Interviewer: The target is a thiamine phosphate synthase/TenI domain-containing protein from Methanomassiliicoccales, possibly one domain of a longer chain.
Target sequence: MLIVSVTDRKHCVRPLAEQIELICRGGADAVVLRERDLGRAEYMELAHRTMDICRSFGTEFIAHGGADRAEELGADGAWMTFAELEEKGRPAHMKAVVSVHSLLEAADACRLGADMLVFGNVCETSCKPGKPAAGFGALREVCASSSVPVLAIGGMDAPAARLAAEAGAAGVCLMSGLMSADDPETIVAGIRASSGRR
Starting nanobody, numbered straight along the chain: QVQLVESGGGLVQAGGSLRLSCAASGLTNGFNIMGWFRQAPGKEREFVAAIRSDGSTDYADSVKGRFTISRDNSKNTQYLQMNSLKPEDTAVYYCAAARFFGGVEESDFRYWGQGTQVTVSS

Predicted starting complex, target first:
Amino acid sequence: MLIVSVTDRKHCVRPLAEQIELICRGGADAVVLRERDLGRAEYMELAHRTMDICRSFGTEFIAHGGADRAEELGADGAWMTFAELEEKGRPAHMKAVVSVHSLLEAADACRLGADMLVFGNVCETSCKPGKPAAGFGALREVCASSSVPVLAIGGMDAPAARLAAEAGAAGVCLMSGLMSADDPETIVAGIRASSGRR
Amino acid sequence: QVQLVESGGGLVQAGGSLRLSCAASGLTNGFNIMGWFRQAPGKEREFVAAIRSDGSTDYADSVKGRFTISRDNSKNTQYLQMNSLKPEDTAVYYCAAARFFGGVEESDFRYWGQGTQVTVSS
Repeated sequence: MLIVSVTDRKHCVRPLAEQIELICRGGADAVVLRERDLGRAEYMELAHRTMDICRSFGTEFIAHGGADRAEELGADGAWMTFAELEEKGRPAHMKAVVSVHSLLEAADACRLGADMLVFGNVCETSCKPGKPAAGFGALREVCASSSVPVLAIGGMDAPAARLAAEAGAAGVCLMSGLMSADDPETIVAGIRASSGRR
Repeated sequence: QVQLVESGGGLVQAGGSLRLSCAASGLTNGFNIMGWFRQAPGKEREFVAAIRSDGSTDYADSVKGRFTISRDNSKNTQYLQMNSLKPEDTAVYYCAAARFFGGVEESDFRYWGQGTQVTVSS
């Protein structure tokens, strides 16, 4: 099972670089640098530091905010919204990790050449209060029809990751569950052990 | 720091069999996909076989039914059983791996071994 950390430095319990290092040490497969309030120069600087940490552990680095930024950084992949994929198409030289929120979006993202899907929110999460959870039934439908691997996002922890794997998800994304954790290394290792894969 | 080391190559008569192994070291976690590529003299490197962490596999058409890939996730090791070998299978065989994306194009693999020679004589 793939374990992906999505950053949120403003809700991180320690300096972001230190938190990322612990997450990588726990065995995270990828880090997504999602810091939407940063200007271009600040994002690029933080991205290079994050990439150095990821590189030292062999963790993949995925840039948030579109394919152009990811290509400029030399990232391992670009996190794109479905709207961005629809408008701009699949980047020619970059892997596309596409966030989708419905079976229809998932099907269209596959047709448009997404390399991986992120489906959510599967469970209720404090990061997005008031948004209804899609549930594991919807996740199962998306996984069953998808031509590419599907990651589950929204309210992911060790029990939810096990249920996501049973639904056919290739992995999970955690944001607040790792950013706000005092011991994110153990959380990552625990999710991997409980899923029985990798 | 991550290293892939191939073994099991050698000289074999046409119709014979070989088993290649690839062991990974320097890694704290596993790979999403492991596979084999091969390069004959004067030719481009081509895909042979791959296996993902969920056990799903891909094979080049030229080896389907003759080659079988398997993996032992607990040892970060993969194996290629090559049966009914033909002179056209003569090549350097490279172990390859990737941690996150599971595509089978050459550019999808970040980690590579140094290669092991397989020679099939007629």

Designer: Nothing here is measured: the structures are computer models, and each verdict on binding is a prediction based on how the modelled interface scores.

Interviewer: The first round makes one mutation in CDR3, R to Y at position 99. How does it fare?

Designer: It is disfavored by the calculation, so the starting design stays the baseline. The R99 side chain hydrogen-bonds to the backbone of the target's A28, F57 and G58, pairs its charge with D29, and lies against G58. With Y99, the model finds no placement it can trust. A likely reason is that tyrosine, though large and polar, has no positive charge to offer D29.

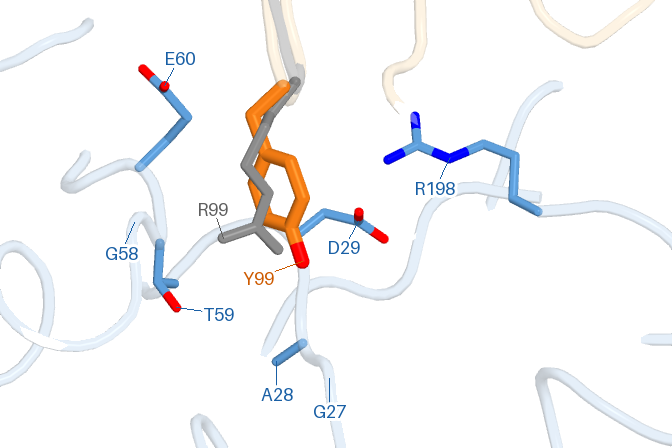
Close-up of R to Y at position 99, laid onto the earlier design's pose, with the old side chain gray, the new one orange, and the target's G27, A28, D29, G58, T59, E60 and R198 blue. The close-ups each come from a single predicted structure, whose polar contacts are dashed; some don't hold up in repeat predictions, and the text doesn't count them.

Interviewer: Now two mutations together: N to F at position 32 in CDR1, and R to N at position 99.

Designer: The pair is predicted to weaken binding, and the baseline is unchanged. N32 rests on the target's L2, while R99 has the bonds just described. Neither F32 nor N99 gets a dependable position in the model. N99 lacks arginine's charge, which may matter again, but no round tests F32 alone, so its share is unknown.

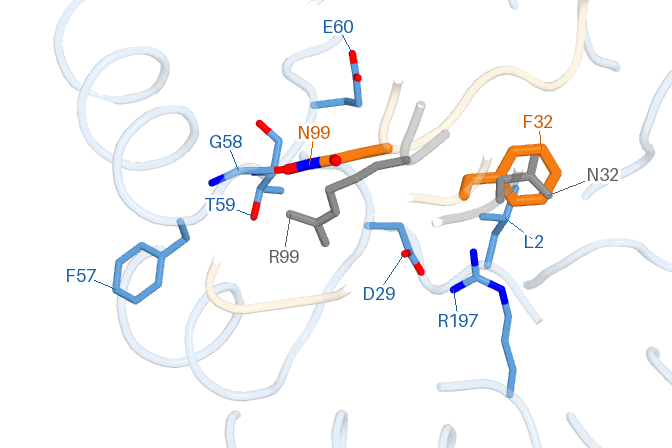
Close-up of N to F at position 32 and R to N at position 99, with the target's L2, D29, F57, G58, T59, E60 and R197.

Interviewer: Next is CDR2: S to A at position 53.

Designer: Predicted affinity stays about level, and the mutation is not carried forward. S53 only grazes the target's R198, and A53 makes no lasting contact. Elsewhere, the binder's D108 now also lies against K95. Removing a hydroxyl that does so little would plausibly cost little.

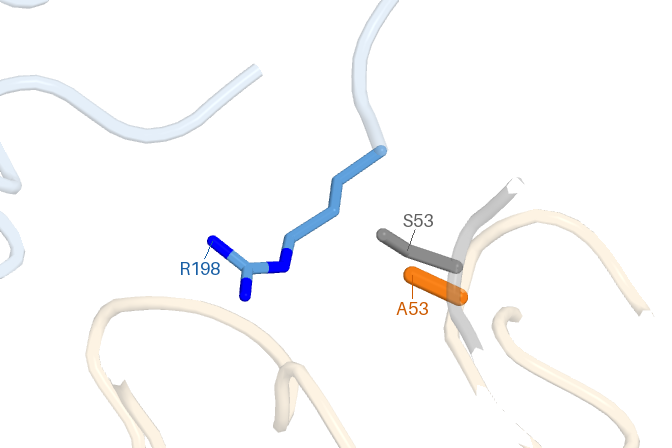
Close-up of S to A at position 53, with the target's R198.

Interviewer: Back in CDR3, R to S at position 110. What does the calculation say?

Designer: It favors the mutation, and S110 joins the baseline. R110 forms salt bridges with two target acids, E60 and D76; S110 hydrogen-bonds to both instead. Around it, the R99 side chain gains a bond to the backbone of G27, and R99's own backbone bonds to E60, though its charge now sits near the target's R192. N29 no longer rests on G27, nor F100 on D29. Perhaps a small polar group suits this spot better than a long charged one, but the contacts alone don't settle why giving up two salt bridges helps.

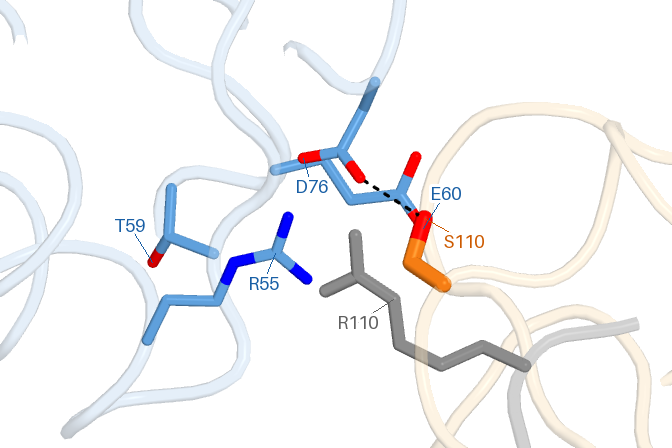
Close-up of R to S at position 110, with the target's R55, T59, E60 and D76.

Interviewer: With S110 in place, the mutation is G to M at position 26, at the start of CDR1.

Designer: Predicted affinity increases, so M26 is carried forward too. The contacts don't explain it. G26 lightly brushes the target's S56 and F57, and M26 has no lasting contact with the target at all.

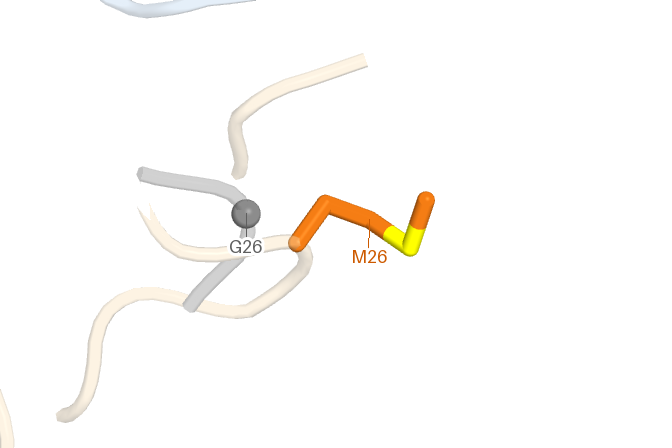
Close-up of G to M at position 26, with no target residue near enough to be drawn.

Interviewer: Also in CDR1, F to E at position 31.

Designer: This one is strongly disfavored by the calculation, and the baseline holds. F31 makes only a slight contact with the target's G58, yet with E31 the model can no longer place the interface reliably. The mutation trades an aromatic ring for a negative charge, which may be the trouble, but so faint a contact doesn't account for so large a drop.

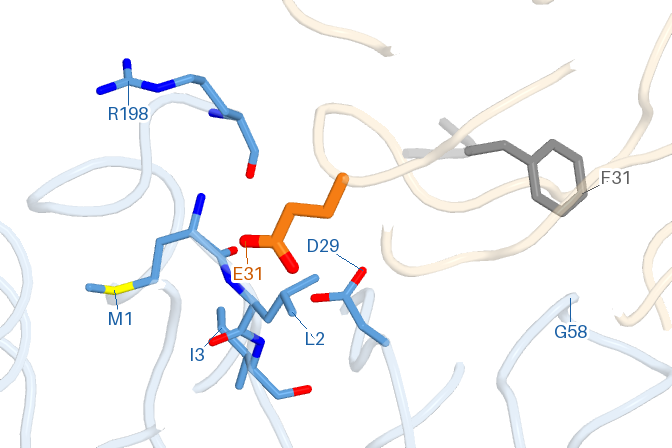
Close-up of F to E at position 31, laid onto the earlier design's pose, with the target's M1, L2, I3, D29, G58 and R198.

Interviewer: Then F to V at position 100, in the middle of CDR3.

Designer: Predicted affinity decreases by a wide margin, and V100 is dropped. F100 is buried among the target's L2, V4, A30, I62, M116 and L151, and also touches E60, to which its backbone hydrogen-bonds. V100 has no trustworthy pose. Valine is hydrophobic too, but it is probably too small to cover that greasy surface.

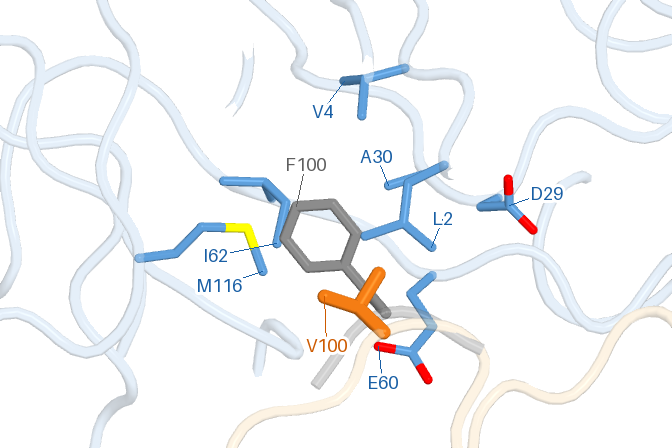
Close-up of F to V at position 100, laid onto the earlier design's pose, with the target's L2, V4, D29, A30, E60, I62 and M116.

Interviewer: The same F to V at position 100 returns, now alongside Y to V at position 111.

Designer: The double mutant is also predicted to bind far more weakly, and the baseline stands. Y111 lies against the target's R55 and G58, and its side chain hydrogen-bonds to the backbone of T59. Neither valine is placed with any certainty. Since V100 alone already brings a large drop, this round can't say what V111 adds.

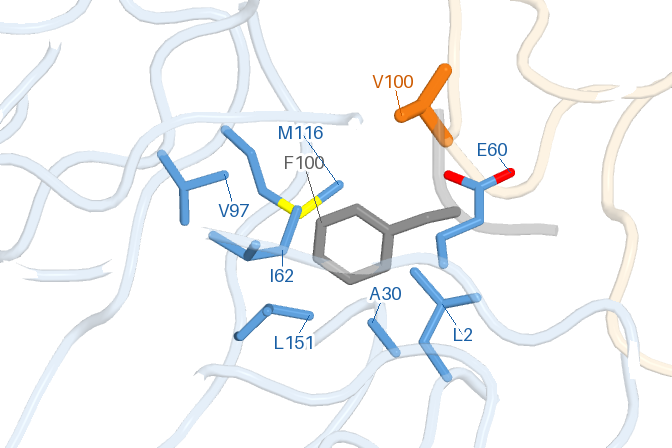
Close-up of F to V at position 100, from the round that also changes position 111, laid onto the earlier design's pose, with the target's L2, A30, E60, I62, V97, M116 and L151.

Interviewer: Position 99 again, this time R to V.

Designer: It is heavily disfavored, and R99 stays. In the current baseline, the R99 side chain bonds to the backbone of the target's G27, A28 and F57 and pairs with D29, while its backbone bonds to E60. It also lies against D29, G58 and E60. The model gives V99 no clear position. Valine can neither carry a charge nor hydrogen-bond through its side chain, a plausible reason for the loss beside acidic D29.

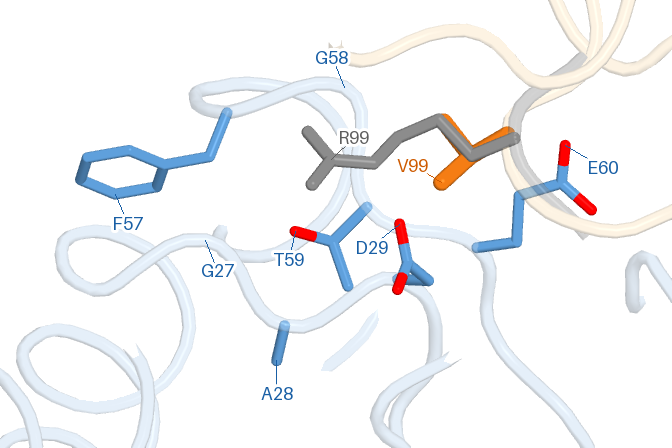
Close-up of R to V at position 99, laid onto the earlier design's pose, with the target's G27, A28, D29, F57, G58, T59 and E60.

Interviewer: And position 31 with a hydrophobic residue, F to L?

Designer: Binding is again predicted to weaken greatly, so F31 remains. The old contact is the same light touch on the target's G58, and L31 has no reliable pose. Leucine keeps the greasy character but loses the ring, as glutamate did, so an aromatic side chain may be what matters here. The contact itself is still too slight to explain the size of the effect.

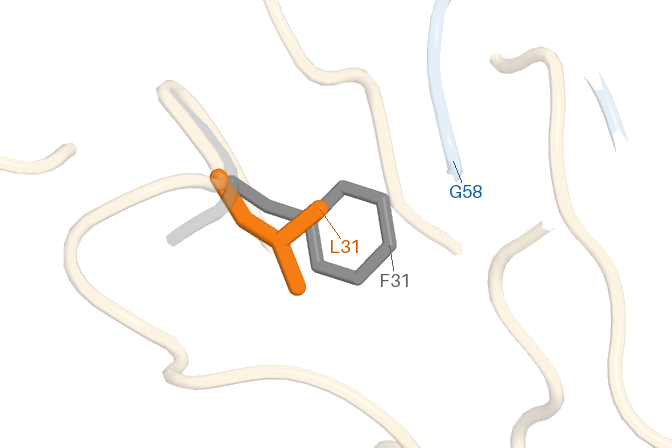
Close-up of F to L at position 31, laid onto the earlier design's pose, with the target's G58.

Interviewer: Two neighbors in CDR3 change at once: R to T at position 99 and F to S at position 101.

Designer: The calculation puts the pair far below the baseline, which doesn't move. R99 has the network already described, and F101 covers the target's I62, G77, K95, V97 and M116. Neither replacement is modelled with confidence. T99 has no charge and S101 is small and polar, so both could hurt, but the round doesn't separate them.

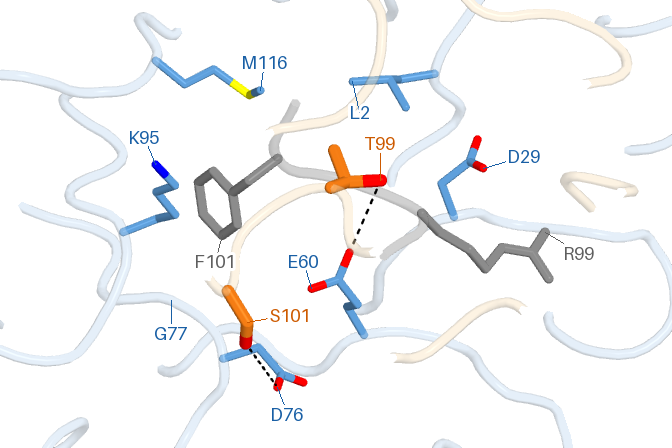
Close-up of R to T at position 99 and F to S at position 101, with the target's L2, D29, E60, D76, G77, K95 and M116.

Interviewer: Another pair in CDR3: F to N at position 100 and D to Y at position 108.

Designer: Predicted affinity falls sharply, and neither mutation is kept. F100 fills the hydrophobic patch, while D108 lies against the target's K95 and forms a salt bridge with it. Both new side chains lack a firm pose. Polar N100 would suit a greasy patch poorly, and Y108 can't replace the negative charge facing K95; how much each contributes is unknown.

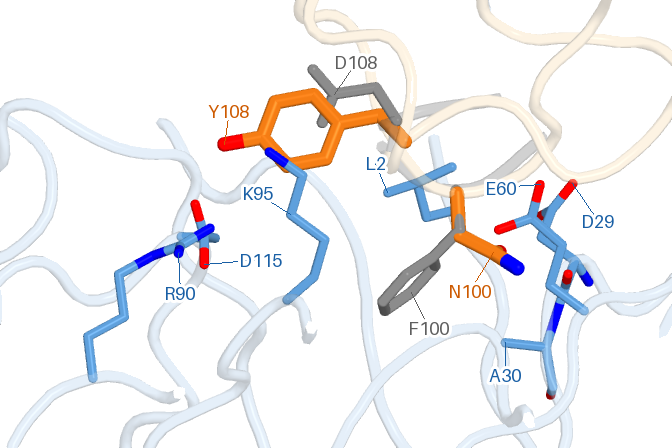
Close-up of F to N at position 100 and D to Y at position 108, laid onto the earlier design's pose, with the target's L2, D29, A30, E60, R90, K95 and D115.

Interviewer: Position 110 now holds serine. What about S to N there?

Designer: It is predicted to weaken binding severely, and S110 stays. S110 hydrogen-bonds to the target's E60 and D76 and rests on E60. N110 has no settled pose. Asparagine is polar too, but bulkier than serine, and unlike the original arginine it has no charge for the two acids; that may leave it poorly suited.

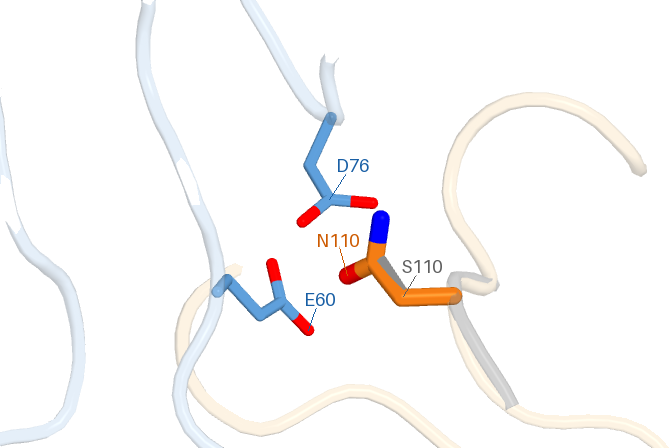
Close-up of S to N at position 110, laid onto the earlier design's pose, with the target's E60 and D76.

Interviewer: Two loops change together: N to Y at position 29 in CDR1, and G to L at position 102 in CDR3.

Designer: The pair is strongly favored by the calculation, and both mutations enter the baseline. N29 merely skims the target's R25, G26, G27 and R192, whereas Y29 lies firmly against G26, G27, R192 and R198. Position 102 has no lasting contact before or after. Nearby, L27 now rests on F57 and F31 on G58, and N32 hydrogen-bonds to D29, while R99 loses its salt bridge with D29 and its bond to G27. Tyrosine's larger aromatic surface is a reasonable explanation, but the two mutations are never tested apart.

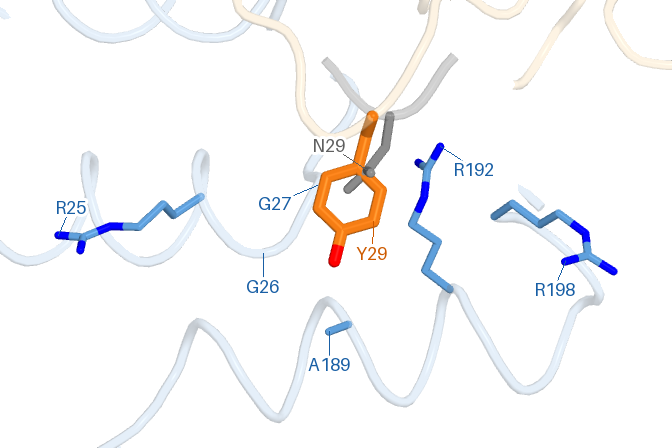
Close-up of N to Y at position 29, with the target's R25, G26, G27, A189, R192 and R198.

Interviewer: From that baseline, S to G at position 110.

Designer: A large decrease in predicted affinity, so S110 is retained. Its hydrogen bonds to the target's E60 and D76 vanish, G110 makes no lasting contact, and N32 loses its bond to D29. Glycine has no side chain to offer the two acids, which fits the result.

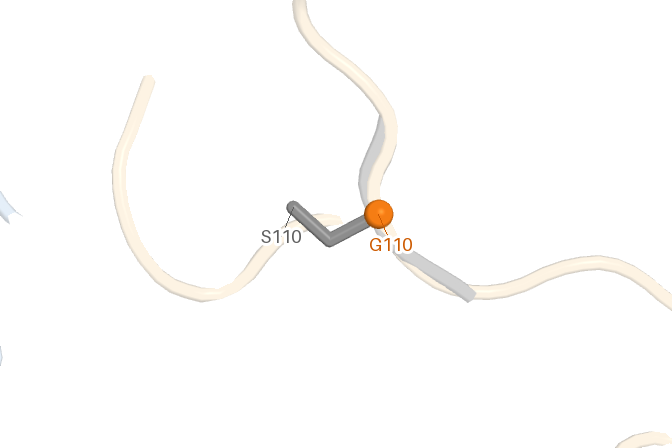
Close-up of S to G at position 110, with the old binder laid onto the new pose and no target residue near enough to be drawn.

Interviewer: Position 100 once more, with F to L.

Designer: The calculation sees little difference, and F100 keeps its place. L100 still covers the target's A30, I62 and M116, and its backbone still bonds to E60, but it gives up L2, V4, V97 and L151. V2 gains contact with G58; L27 loses F57, F101 loses I62, and R99 loses its bond to A28 and sits near R192 and R197, which share its charge. Leucine is bigger than valine, perhaps enough to keep the patch covered.

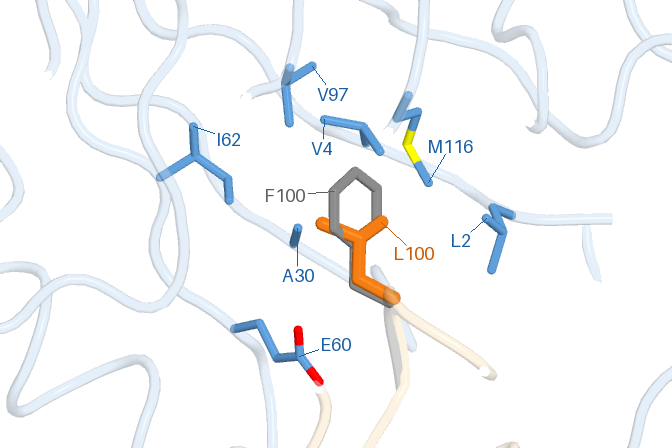
Close-up of F to L at position 100, with the target's L2, V4, A30, E60, I62, V97 and M116.

Interviewer: And N to R at position 32?

Designer: Predicted affinity is essentially unchanged, and N32 remains. N32 hydrogen-bonds to the target's D29 and R197. R32 instead forms a salt bridge with D29, lies against D29 and L2, and bonds to the backbone of M1, but it comes close to R192. Q1 gains a bond to the backbone of D52, and Y29 loses R198. The attraction to D29 may be offset by repulsion from R192.

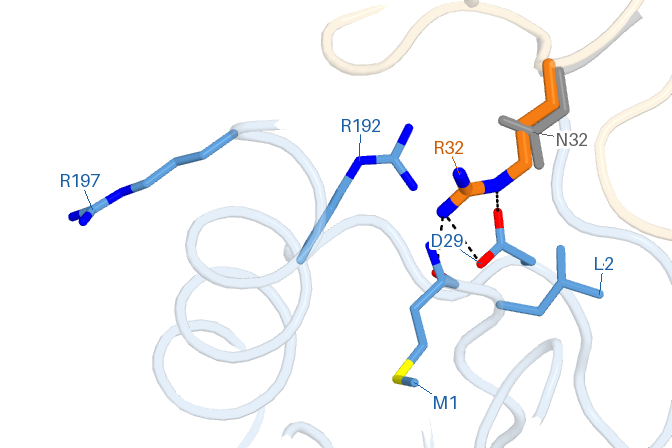
Close-up of N to R at position 32, with the target's M1, L2, D29, R192 and R197.

Interviewer: So which design comes out on top?

Designer: The one with S110, M26, Y29 and L102, predicted to bind far better than the start.
Final design: QVQLVESGGGLVQAGGSLRLSCAASMLTYGFNIMGWFRQAPGKEREFVAAIRSDGSTDYADSVKGRFTISRDNSKNTQYLQMNSLKPEDTAVYYCAAARFFLGVEESDFSYWGQGTQVTVSS

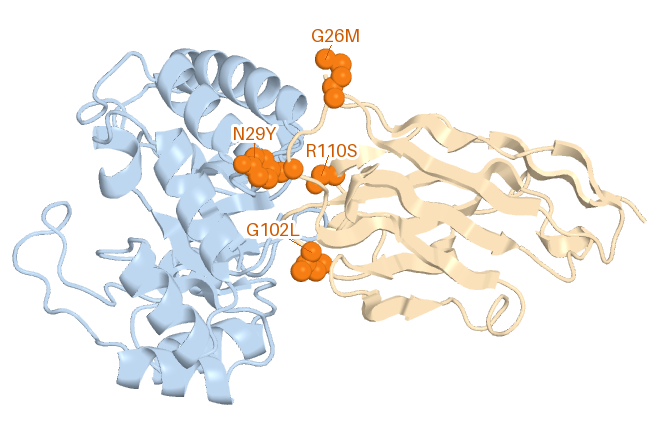
The whole final complex, with the target pale blue, the binder pale orange, and the side chains that differ from the start shown as orange spheres.

Interviewer: What does this target want from a binder?

Designer: The predictions favor a large hydrophobic side chain at position 100, set into the patch around the target's A30, I62 and M116. Phenylalanine and leucine come out about equal, and valine is too little. At 99 they favor arginine, near D29 and E60; tyrosine and valine each lose on their own, and asparagine and threonine lose in pairs.

Position 110 favors serine, small and able to hydrogen-bond with E60 and D76. Arginine is workable but ranks lower, while asparagine and glycine fare far worse. Position 31 favors phenylalanine over both leucine and glutamate, for reasons its contacts don't fully show.

At 29, tyrosine against G26, G27 and R192 looks promising, though its gain is shared with L102. M26 helps without a visible cause. Positions 32 and 53 are more tolerant: arginine and alanine, respectively, change little there. F101 over V97 and M116, D108 facing K95, and Y111 by R55 and G58 all look useful, but they change only in company, so their own weight is unproven.

What the predictions advise against is shrinking the residue at 100, removing the positive charge at 99, or taking the ring from 31.